Mutating a nanobody against a COQ9 C-terminal domain-containing protein

The target is a COQ9 C-terminal domain-containing protein from Alphaproteobacteria.

Target sequence: MKKKNNSLLYKKRLAILDLCKKIVVKNGWNQNTFKLIAYHSNLSINQINVLFPRGYEDLLKFALDQINFKLENNFKKNSLIRQPLHKRIRTILISKINLMEKNKFFYKKTFFHLFLPKNSRLFLKKLYESVDLMWFIAGDRSTDFNFYSKRMILSGIYVRVLLCYFNNDDFSKVEQVLDESLNAVSKIPKYKEKFEIFKQNIPNFFKIIKSF

Starting nanobody, numbered sequentially along the chain: QVQLQESGGGLVQAGGSLTLSCAVSGLILTVFLVGWFRQAPGKEREFVAAIELWEGDTYYTDSVKGRFTISRDNAKNTVFLQMNSLKPEDTAVYYCAAATRFSYKELGRRSLYNYWGQGTQVTVSS

Backbone model:
Amino acid sequence: MKKKNNSLLYKKRLAILDLCKKIVVKNGWNQNTFKLIAYHSNLSINQINVLFPRGYEDLLKFALDQINFKLENNFKKNSLIRQPLHKRIRTILISKINLMEKNKFFYKKTFFHLFLPKNSRLFLKKLYESVDLMWFIAGDRSTDFNFYSKRMILSGIYVRVLLCYFNNDDFSKVEQVLDESLNAVSKIPKYKEKFEIFKQNIPNFFKIIKSF
Amino acid sequence: QVQLQESGGGLVQAGGSLTLSCAVSGLILTVFLVGWFRQAPGKEREFVAAIELWEGDTYYTDSVKGRFTISRDNAKNTVFLQMNSLKPEDTAVYYCAAATRFSYKELGRRSLYNYWGQGTQVTVSS
């Protein structure tokens, strides 16, 4: 998606997102979100709907996309390739957590909204997009895993880290969970034979991941 | 892994201005927050200002608000502290510090910062 083709429209969407962060912390994500945004702004509901045609789901997606946009832009200017893969992933995940810290309760409400069963398709889609971007930023050229195994493994790490982060005020616990998870992944060559046997016995698993 | 080098200190008359620089090198993508601390003779090192490097948000201790401005140059990986309306009580060794994590509650705490520079002397004469 082109991020800067209409800078005025993009600025308007960002302004709505900033207001939304306060509203969601107080009221959560629901069908009244746009009414509350309109009440606290100089915009009509129609103007908000032009900016976010699918309702608050579009705004929620936009909020998550801003974090990924910032990650991609910052790491485009600099290379992580000189570091070992686990350190690259560590840096990317900590940076993503750092970006959320200023608005932690907003992101907590947002991710827990996505965890609701009715939102499972959207959650899995956004999870895949985030993980795919993290692998892209990391620049992984390793042949240790196939395409889907890498995304499944990092998806597990990311969710575990997010849950730890949203349930703890102590950032050192987040770092501990991340480092333990990355250490377990570094041992994957020892378990590669067992994982290959597992893959052979569930061929539909990858079809299910792609359908999200 | 991260190295910090301060520069720009010196002697200045009260009411004057001075700009401190902090060059950040090494694993600079791991750095999320850069701050300035100062230590006057016989006193503990205290927080002055910080800048969050990704979104550019700035934070100041109350005694320097309106007089000091922290900023950055993304192209050179350099953080600046512009000090205006200097007072004799601003006399201290100024230290640049860097953190790999952001904590809104701990911005002014030394324990948040992983890397420290050697310091640069600022002396404000009456």
């Amino acid at each position: 998606m082109k991020k800067k083709n209409n800078s005025l429209l993009y600025k308007k969407r960002l302004a709505i997102l900033d207001l939304c962060k306060k509203i969601v912390v107080k009221n959560g994500w629901n069908q009244n979100t746009f009414k509350l945004i309109a009440y606290h702004s100089n915009l009509s509901i129609n103007q908000i709907n032009v900016l976010f045609p699918r309702g608050y789901e579009d705004l929620l997606k936009f909020a998550l996309d801003q974090i990924n946009f910032k990650l991609e832009n910052n790491f485009k200017k600099n290379s992580l390739i000189r570091q070992p893969l686990h350190k690259r992933i560590r840096t990317i995940l900590i940076s993503k957590i750092n970006l959320m810290e200023k608005n932690k309760f907003f992101y907590k409400k947002t991710f827990f909204h996505l965890f609701l069963p009715k939102n499972s398709r959207l959650f899995l889609k956004k999870l895949y997009e985030s993980v795919d971007l993290m692998w892209f930023i990391a620049g992984d050229r390793s042949t240790d895993f196939n395409f889907y195994s890498k995304r499944m493994i990092l998806s597990g790490i990311y969710v575990r880290v997010l849950l730890c982060y949203f349930n703890n005020d102590d950032f050192s616990k987040v770092e501990q969970v991340l480092d333990e998870s990355l250490n377990a992944v570094s041992k994957i060559p020892k378990y590669k034979e067992k994982f290959e046997i597992f893959k052979q016995n569930i061929p539909n698993f990858f079809k299910i991941i792609k359908s999200f | 892994q991260v190295q910090l080098q301060e520069s720009g200190g010196g002697l200045v008359q009260a009411g004057g201005s001075l700009t401190l620089s902090c060059a950040v090198s090494g694993l600079i993508l791991t750095v999320f927050l850069v701050g300035w601390f100062r230590q006057a003779p016989g006193k503990e090192r205290e927080f002055v200002a910080a800048i969050e490097l990704w979104e550019g948000d700035t934070y100041y201790t109350d005694s320097v608000k309106g007089r000091f401005t922290i900023s950055r140059d993304n192209a050179k990986n350099t953080v600046f502290l512009q000090m205006n309306s200097l007072k004799p009580e601003d006399t201290a060794v100024y230290y640049c510090a860097a953190a790999t994590r952001f904590s809104y509650k701990e911005l002014g705490r030394r324990s948040l910062y992983n890397y420290w520079g050697q310091g640069t002397q600022v002396t404000v004469s009456s």

All structures and effects on binding here are computed predictions, not measurements.

Q: What does the nanobody mutation Phe102→Thr do in CDR3?

A: It is disfavored by the calculation, and the starting design remains the baseline. Phe102 lies against the target's Asn98, Glu101 and Lys102, and its backbone hydrogen-bonds to Asn98. Threonine yields no reliable pose, perhaps because it is too small to cover that surface.

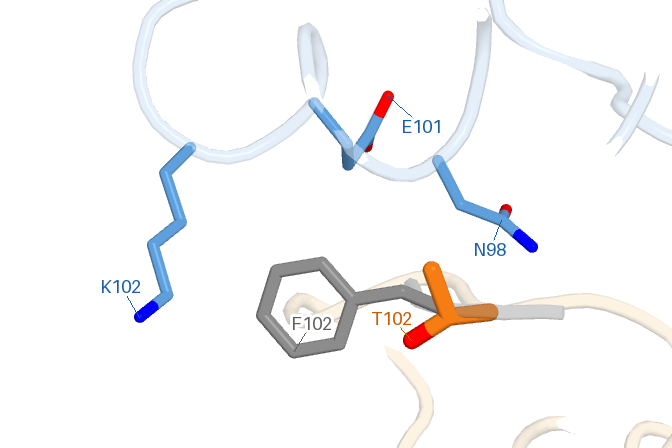
Phe102→Thr beside target Asn98, Glu101 and Lys102, with the old side chain gray, the new one orange and target residues blue. Throughout, dashed lines are the polar contacts of just the one model drawn; the text follows the consensus of the predictions, so the two can differ.

Q: What about Phe102→Ile?

A: Predicted affinity falls. Isoleucine is hydrophobic like phenylalanine, but branched and without a flat face, and the complex cannot be modelled with confidence. Hydrophobicity alone seems insufficient here.

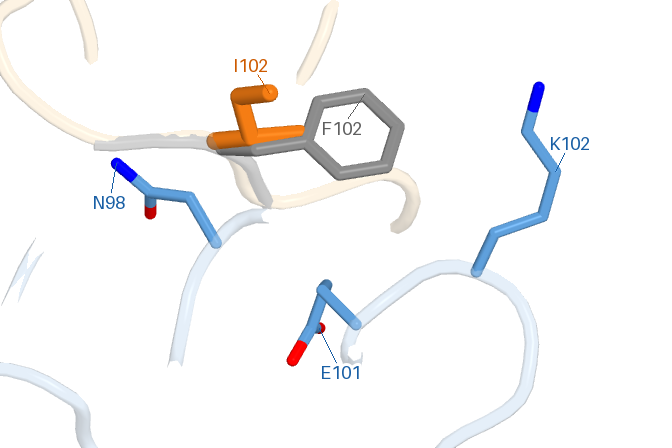
Phe102→Ile with target Asn98, Glu101 and Lys102.

Q: How does Tyr59→Leu fare in CDR2?

A: It is predicted to destabilize the complex. Tyr59 only grazes the target's Lys102, yet the leucine variant has no dependable pose. So light a contact does not readily explain the loss.

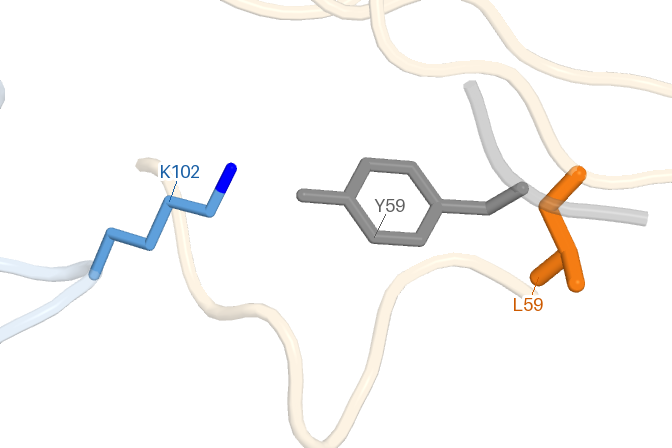
Tyr59→Leu near target Lys102.

Q: What happens with Phe102→Asp?

A: The calculation disfavors it and finds no convincing pose. Aspartate could in principle pair with the target's Lys102, but it gives up the ring's packing and would bring a negative charge near the target's Glu101.

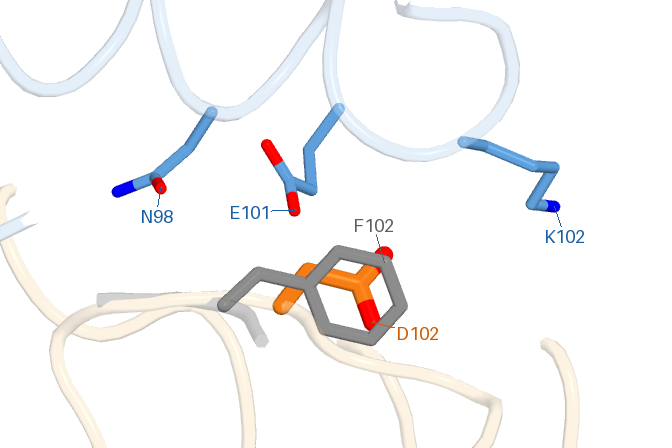
Phe102→Asp with target Asn98, Glu101 and Lys102.

Q: What is the effect of Leu29→Pro in CDR1?

A: Predicted affinity rises sharply, and this design becomes the baseline. Leu29 rests on the target's Phe75, Ser79 and Leu80. Proline keeps Phe75 and Leu80 but leaves Ser79, while the nanobody's Glu55 gains contact with target Leu99. Since proline itself touches less, the benefit may come from its ring holding CDR1 in a suitable shape while still offering a nonpolar surface.

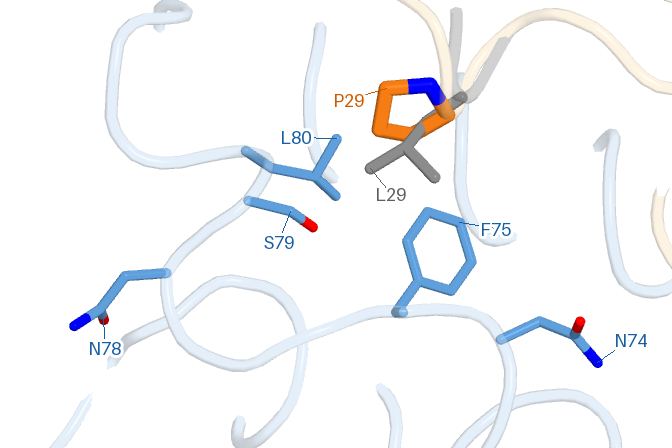
Leu29→Pro with target Asn74, Phe75, Asn78, Ser79 and Leu80.

Q: With Pro29 in place, what does Thr100→Ile do in CDR3?

A: It is strongly disfavored by the calculation. The backbone hydrogen bond from this position to target Asn98 survives, and isoleucine adds no packing. In CDR2, Glu52 gains packing and Glu55 a salt bridge with target Lys102, while Glu55 leaves target Leu99. These shifts do not clearly account for so large a drop.

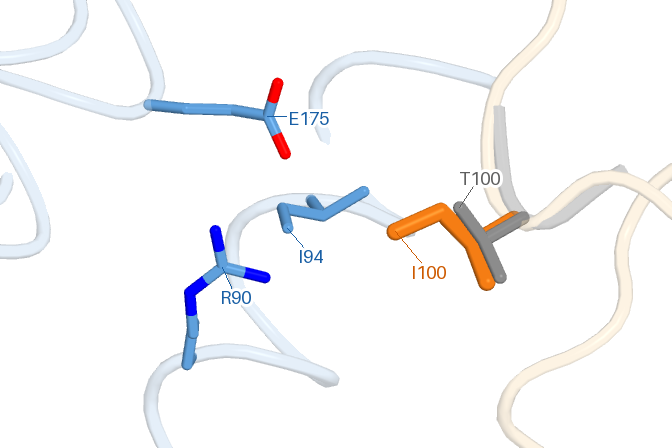
Thr100→Ile with target Arg90, Ile94 and Glu175.

Q: How is Phe102→Tyr judged?

A: Predicted affinity falls steeply, and no trustworthy pose emerges. Tyrosine keeps the ring that meets target Asn98, Glu101 and Lys102 and adds only a hydroxyl. The site may lack either room or a partner for that polar tip.

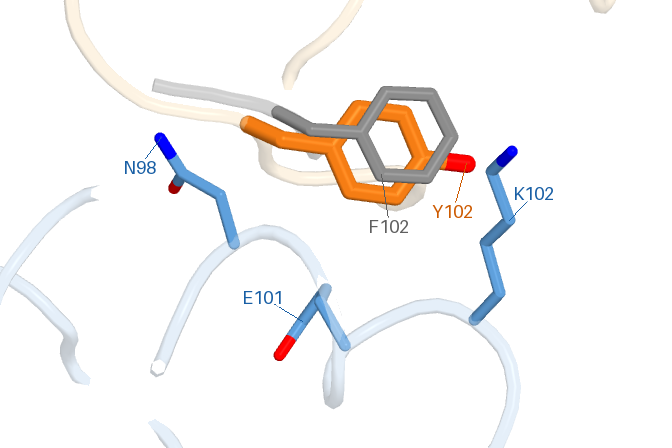
Phe102→Tyr with target Asn98, Glu101 and Lys102.

Q: What follows from Glu52→Tyr in CDR2?

A: The mutation is predicted to destabilize the complex greatly. Glu52 forms a salt bridge with target Lys102, and with tyrosine the pose becomes uncertain. Losing the negative charge, adding a bulky ring, or both could be responsible.

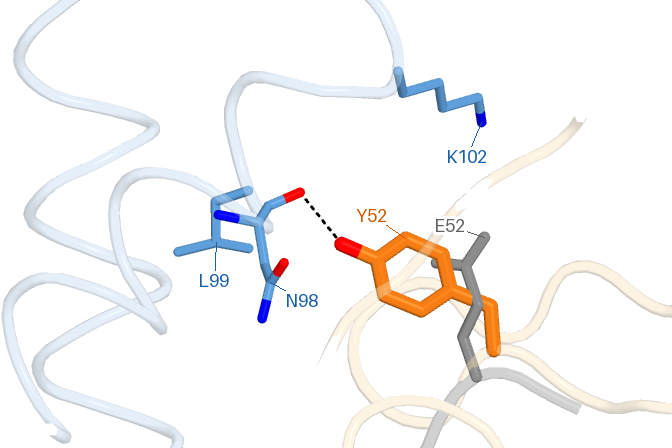
Glu52→Tyr with target Asn98, Leu99 and Lys102.

Q: Where does Phe102→Leu leave the design?

A: Predicted affinity falls below the baseline's. Leucine does support a pose, keeping the backbone hydrogen bond to target Asn98 and the packing on Glu101, which the nanobody's Tyr104 now also meets. But it no longer packs against target Asn98 or Lys102, suggesting that it covers only part of the ring's footprint.

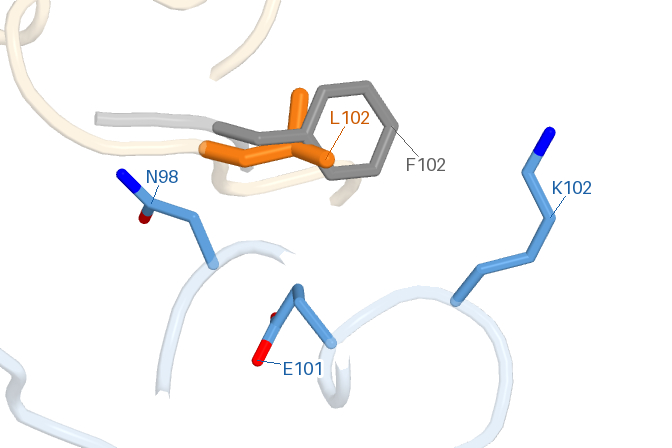
Phe102→Leu with target Asn98, Glu101 and Lys102.

Q: And Phe32→Leu, in CDR1?

A: The calculation disfavors it heavily. Phe32 sits against Asn98 and Leu99 on a target helix, and the leucine variant cannot be placed reliably. A broad aromatic face is probably needed to span the two residues.

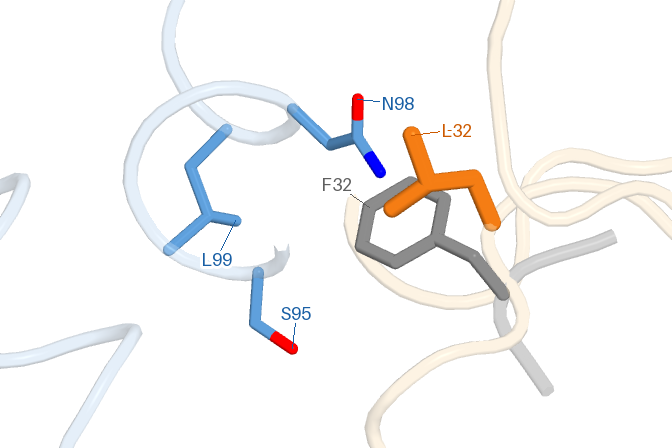
Phe32→Leu with target Ser95, Asn98 and Leu99.

Q: What does Ile28→Val do in the same loop?

A: Predicted affinity is essentially unchanged, so Ile28 stays. Neither side chain makes lasting contact with the target, which fits the tolerance of this small trim. Neighboring Pro29 picks up target Ser79 without evident benefit.

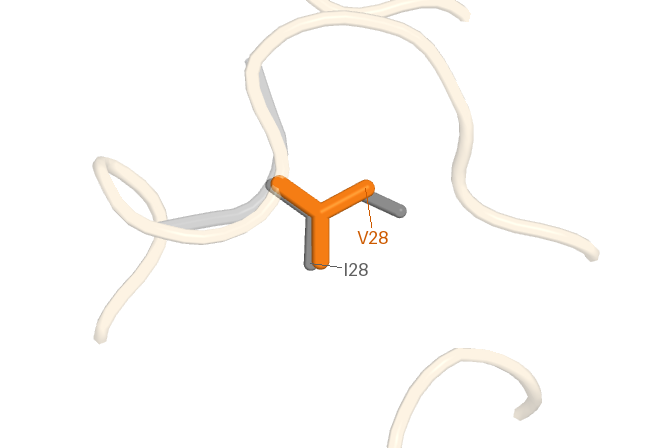
Ile28→Val, with no target residue near enough to be drawn.

Q: How does the calculation treat Arg101→Thr in CDR3?

A: It predicts a large loss of affinity. The nanobody's Arg101 lies against target Phe171, and threonine leaves no credible pose. A short side chain probably cannot reach that ring, and the positive charge near target Glu175 is gone too.

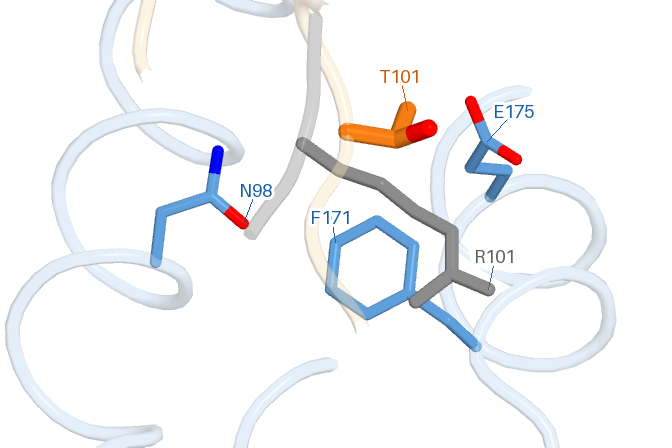
Arg101→Thr with target Asn98, Phe171 and Glu175.

Q: What about Arg101→Val?

A: This is also predicted to destabilize the complex severely, again without a reliable pose. Valine is nonpolar but about as short as threonine. Together they suggest that the site near target Phe171 needs arginine's length, its charge or both.

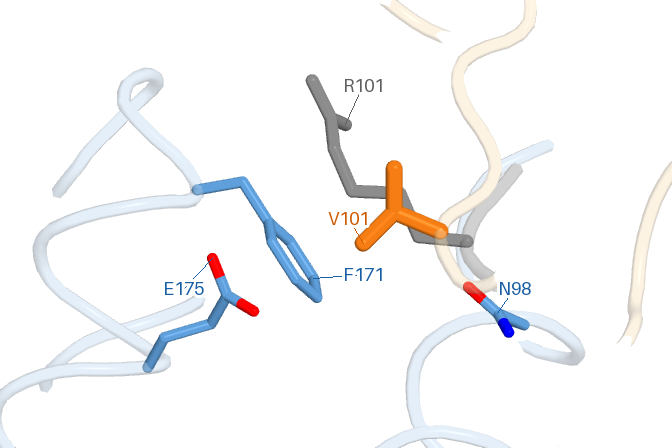
Arg101→Val laid onto the earlier design's pose, with target Asn98, Phe171 and Glu175.

Q: What comes of Phe102→His?

A: It is strongly disfavored by the calculation, and the pose is uncertain. Histidine offers a smaller, more polar ring to target Asn98, Glu101 and Lys102. Taken with the other replacements, this suggests a site sensitive to both shape and polarity.

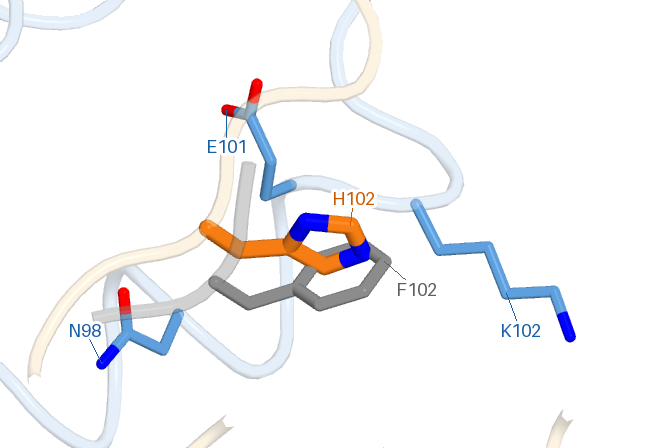
Phe102→His with target Asn98, Glu101 and Lys102.

Q: How does Phe32→Trp compare with the baseline?

A: Predicted affinity stays about level, and Phe32 is retained. Tryptophan covers the same target residues, Asn98 and Leu99, while the nanobody's Glu55 loses its packing on target Lys70 and Leu99. Set beside leucine, this points to a preference for an aromatic ring, with no reward for extra size.

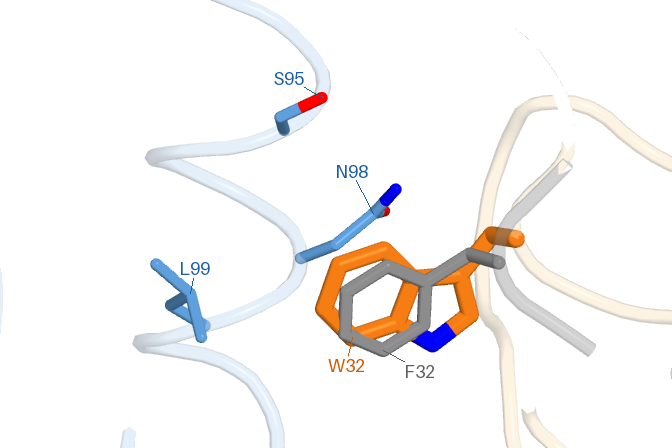
Phe32→Trp with target Ser95, Asn98 and Leu99.

Q: What is the result of Tyr104→Leu in CDR3?

A: It is favored by the calculation and joins Pro29 in the baseline. Tyr104 only brushes target Lys102, whereas leucine packs against target Glu101 and hydrogen-bonds to it through the backbone. The nanobody's Arg101 gains packing and a salt bridge with target Glu175, and its Lys105 reaches target Asp169. In exchange, Glu52 loses its salt bridge to target Lys102, and Glu55 leaves target Leu99. The smaller side chain may let CDR3 settle closer.

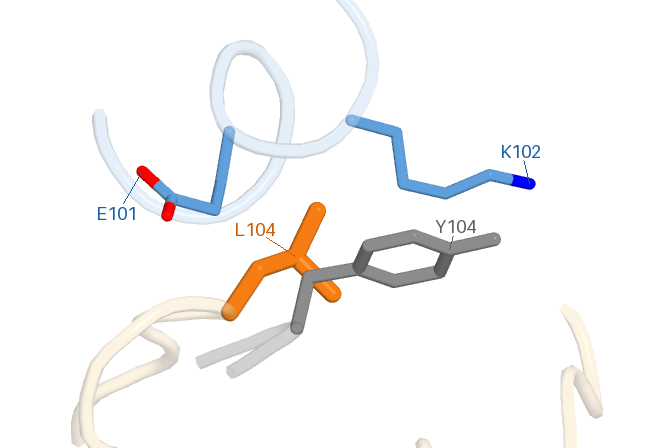
Tyr104→Leu with target Glu101 and Lys102.

Q: What does Thr30→Ala do in CDR1?

A: It is predicted to stabilize the complex and is carried forward. Thr30 presses on target Thr91, which alanine scarcely reaches. The nanobody's Glu52 now packs on target Lys102 and regains its salt bridge, and Leu104 shifts its packing from target Glu101 to Lys102. Asp57 stops packing on that lysine, and Glu106 loses a hydrogen bond to the backbone of target Phe171. Less bulk at position 30 may allow better seating overall, though the mixed changes leave the cause unclear.

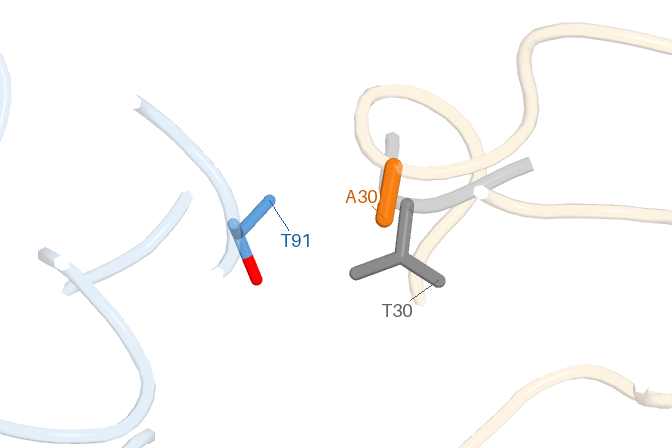
Thr30→Ala beside target Thr91.

Q: Which design is best overall?

A: The one carrying Leu29→Pro/Thr30→Ala/Tyr104→Leu. Its predicted affinity is far above that of the starting nanobody, and its interface is modelled with confidence.

Final sequence: QVQLQESGGGLVQAGGSLTLSCAVSGLIPAVFLVGWFRQAPGKEREFVAAIELWEGDTYYTDSVKGRFTISRDNAKNTVFLQMNSLKPEDTAVYYCAAATRFSLKELGRRSLYNYWGQGTQVTVSS

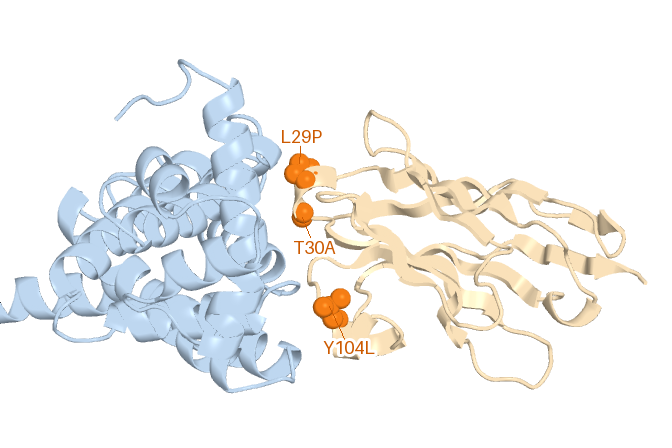
The whole final complex, with the target pale blue, the nanobody pale orange and the side chains that differ from the start as orange spheres.

Q: What does this target want from a binder?

A: The predictions favor aromatic side chains around the target's Asn98: phenylalanine at nanobody position 102, and phenylalanine or tryptophan at 32. The backbones of the nanobody's Thr100 and Phe102 hydrogen-bond to that asparagine. Trp54, never mutated here, covers target Leu71, Asn74, Phe75, Ser95 and Leu99, while Leu27 meets target Gln83.

Complementary charges surround this core in the model. The nanobody's Glu52 and Asp57 pair with target Lys102, and its Glu55 with Lys70. Its Arg101 lies on target Phe171 and pairs with Glu175, and its Lys105 pairs with Asp169. Its Glu106 sits near the like-charged target Asp170, a possible weakness left untested.

The calculation also prefers compact residues at three nanobody positions: proline at 29 against target Phe75, alanine at 30 near Thr91, and leucine at 104 beside Glu101 and Lys102. It argues against every tested replacement of Phe102, short uncharged residues at 101, leucine at 32 or 59, tyrosine at 52 and isoleucine at 100.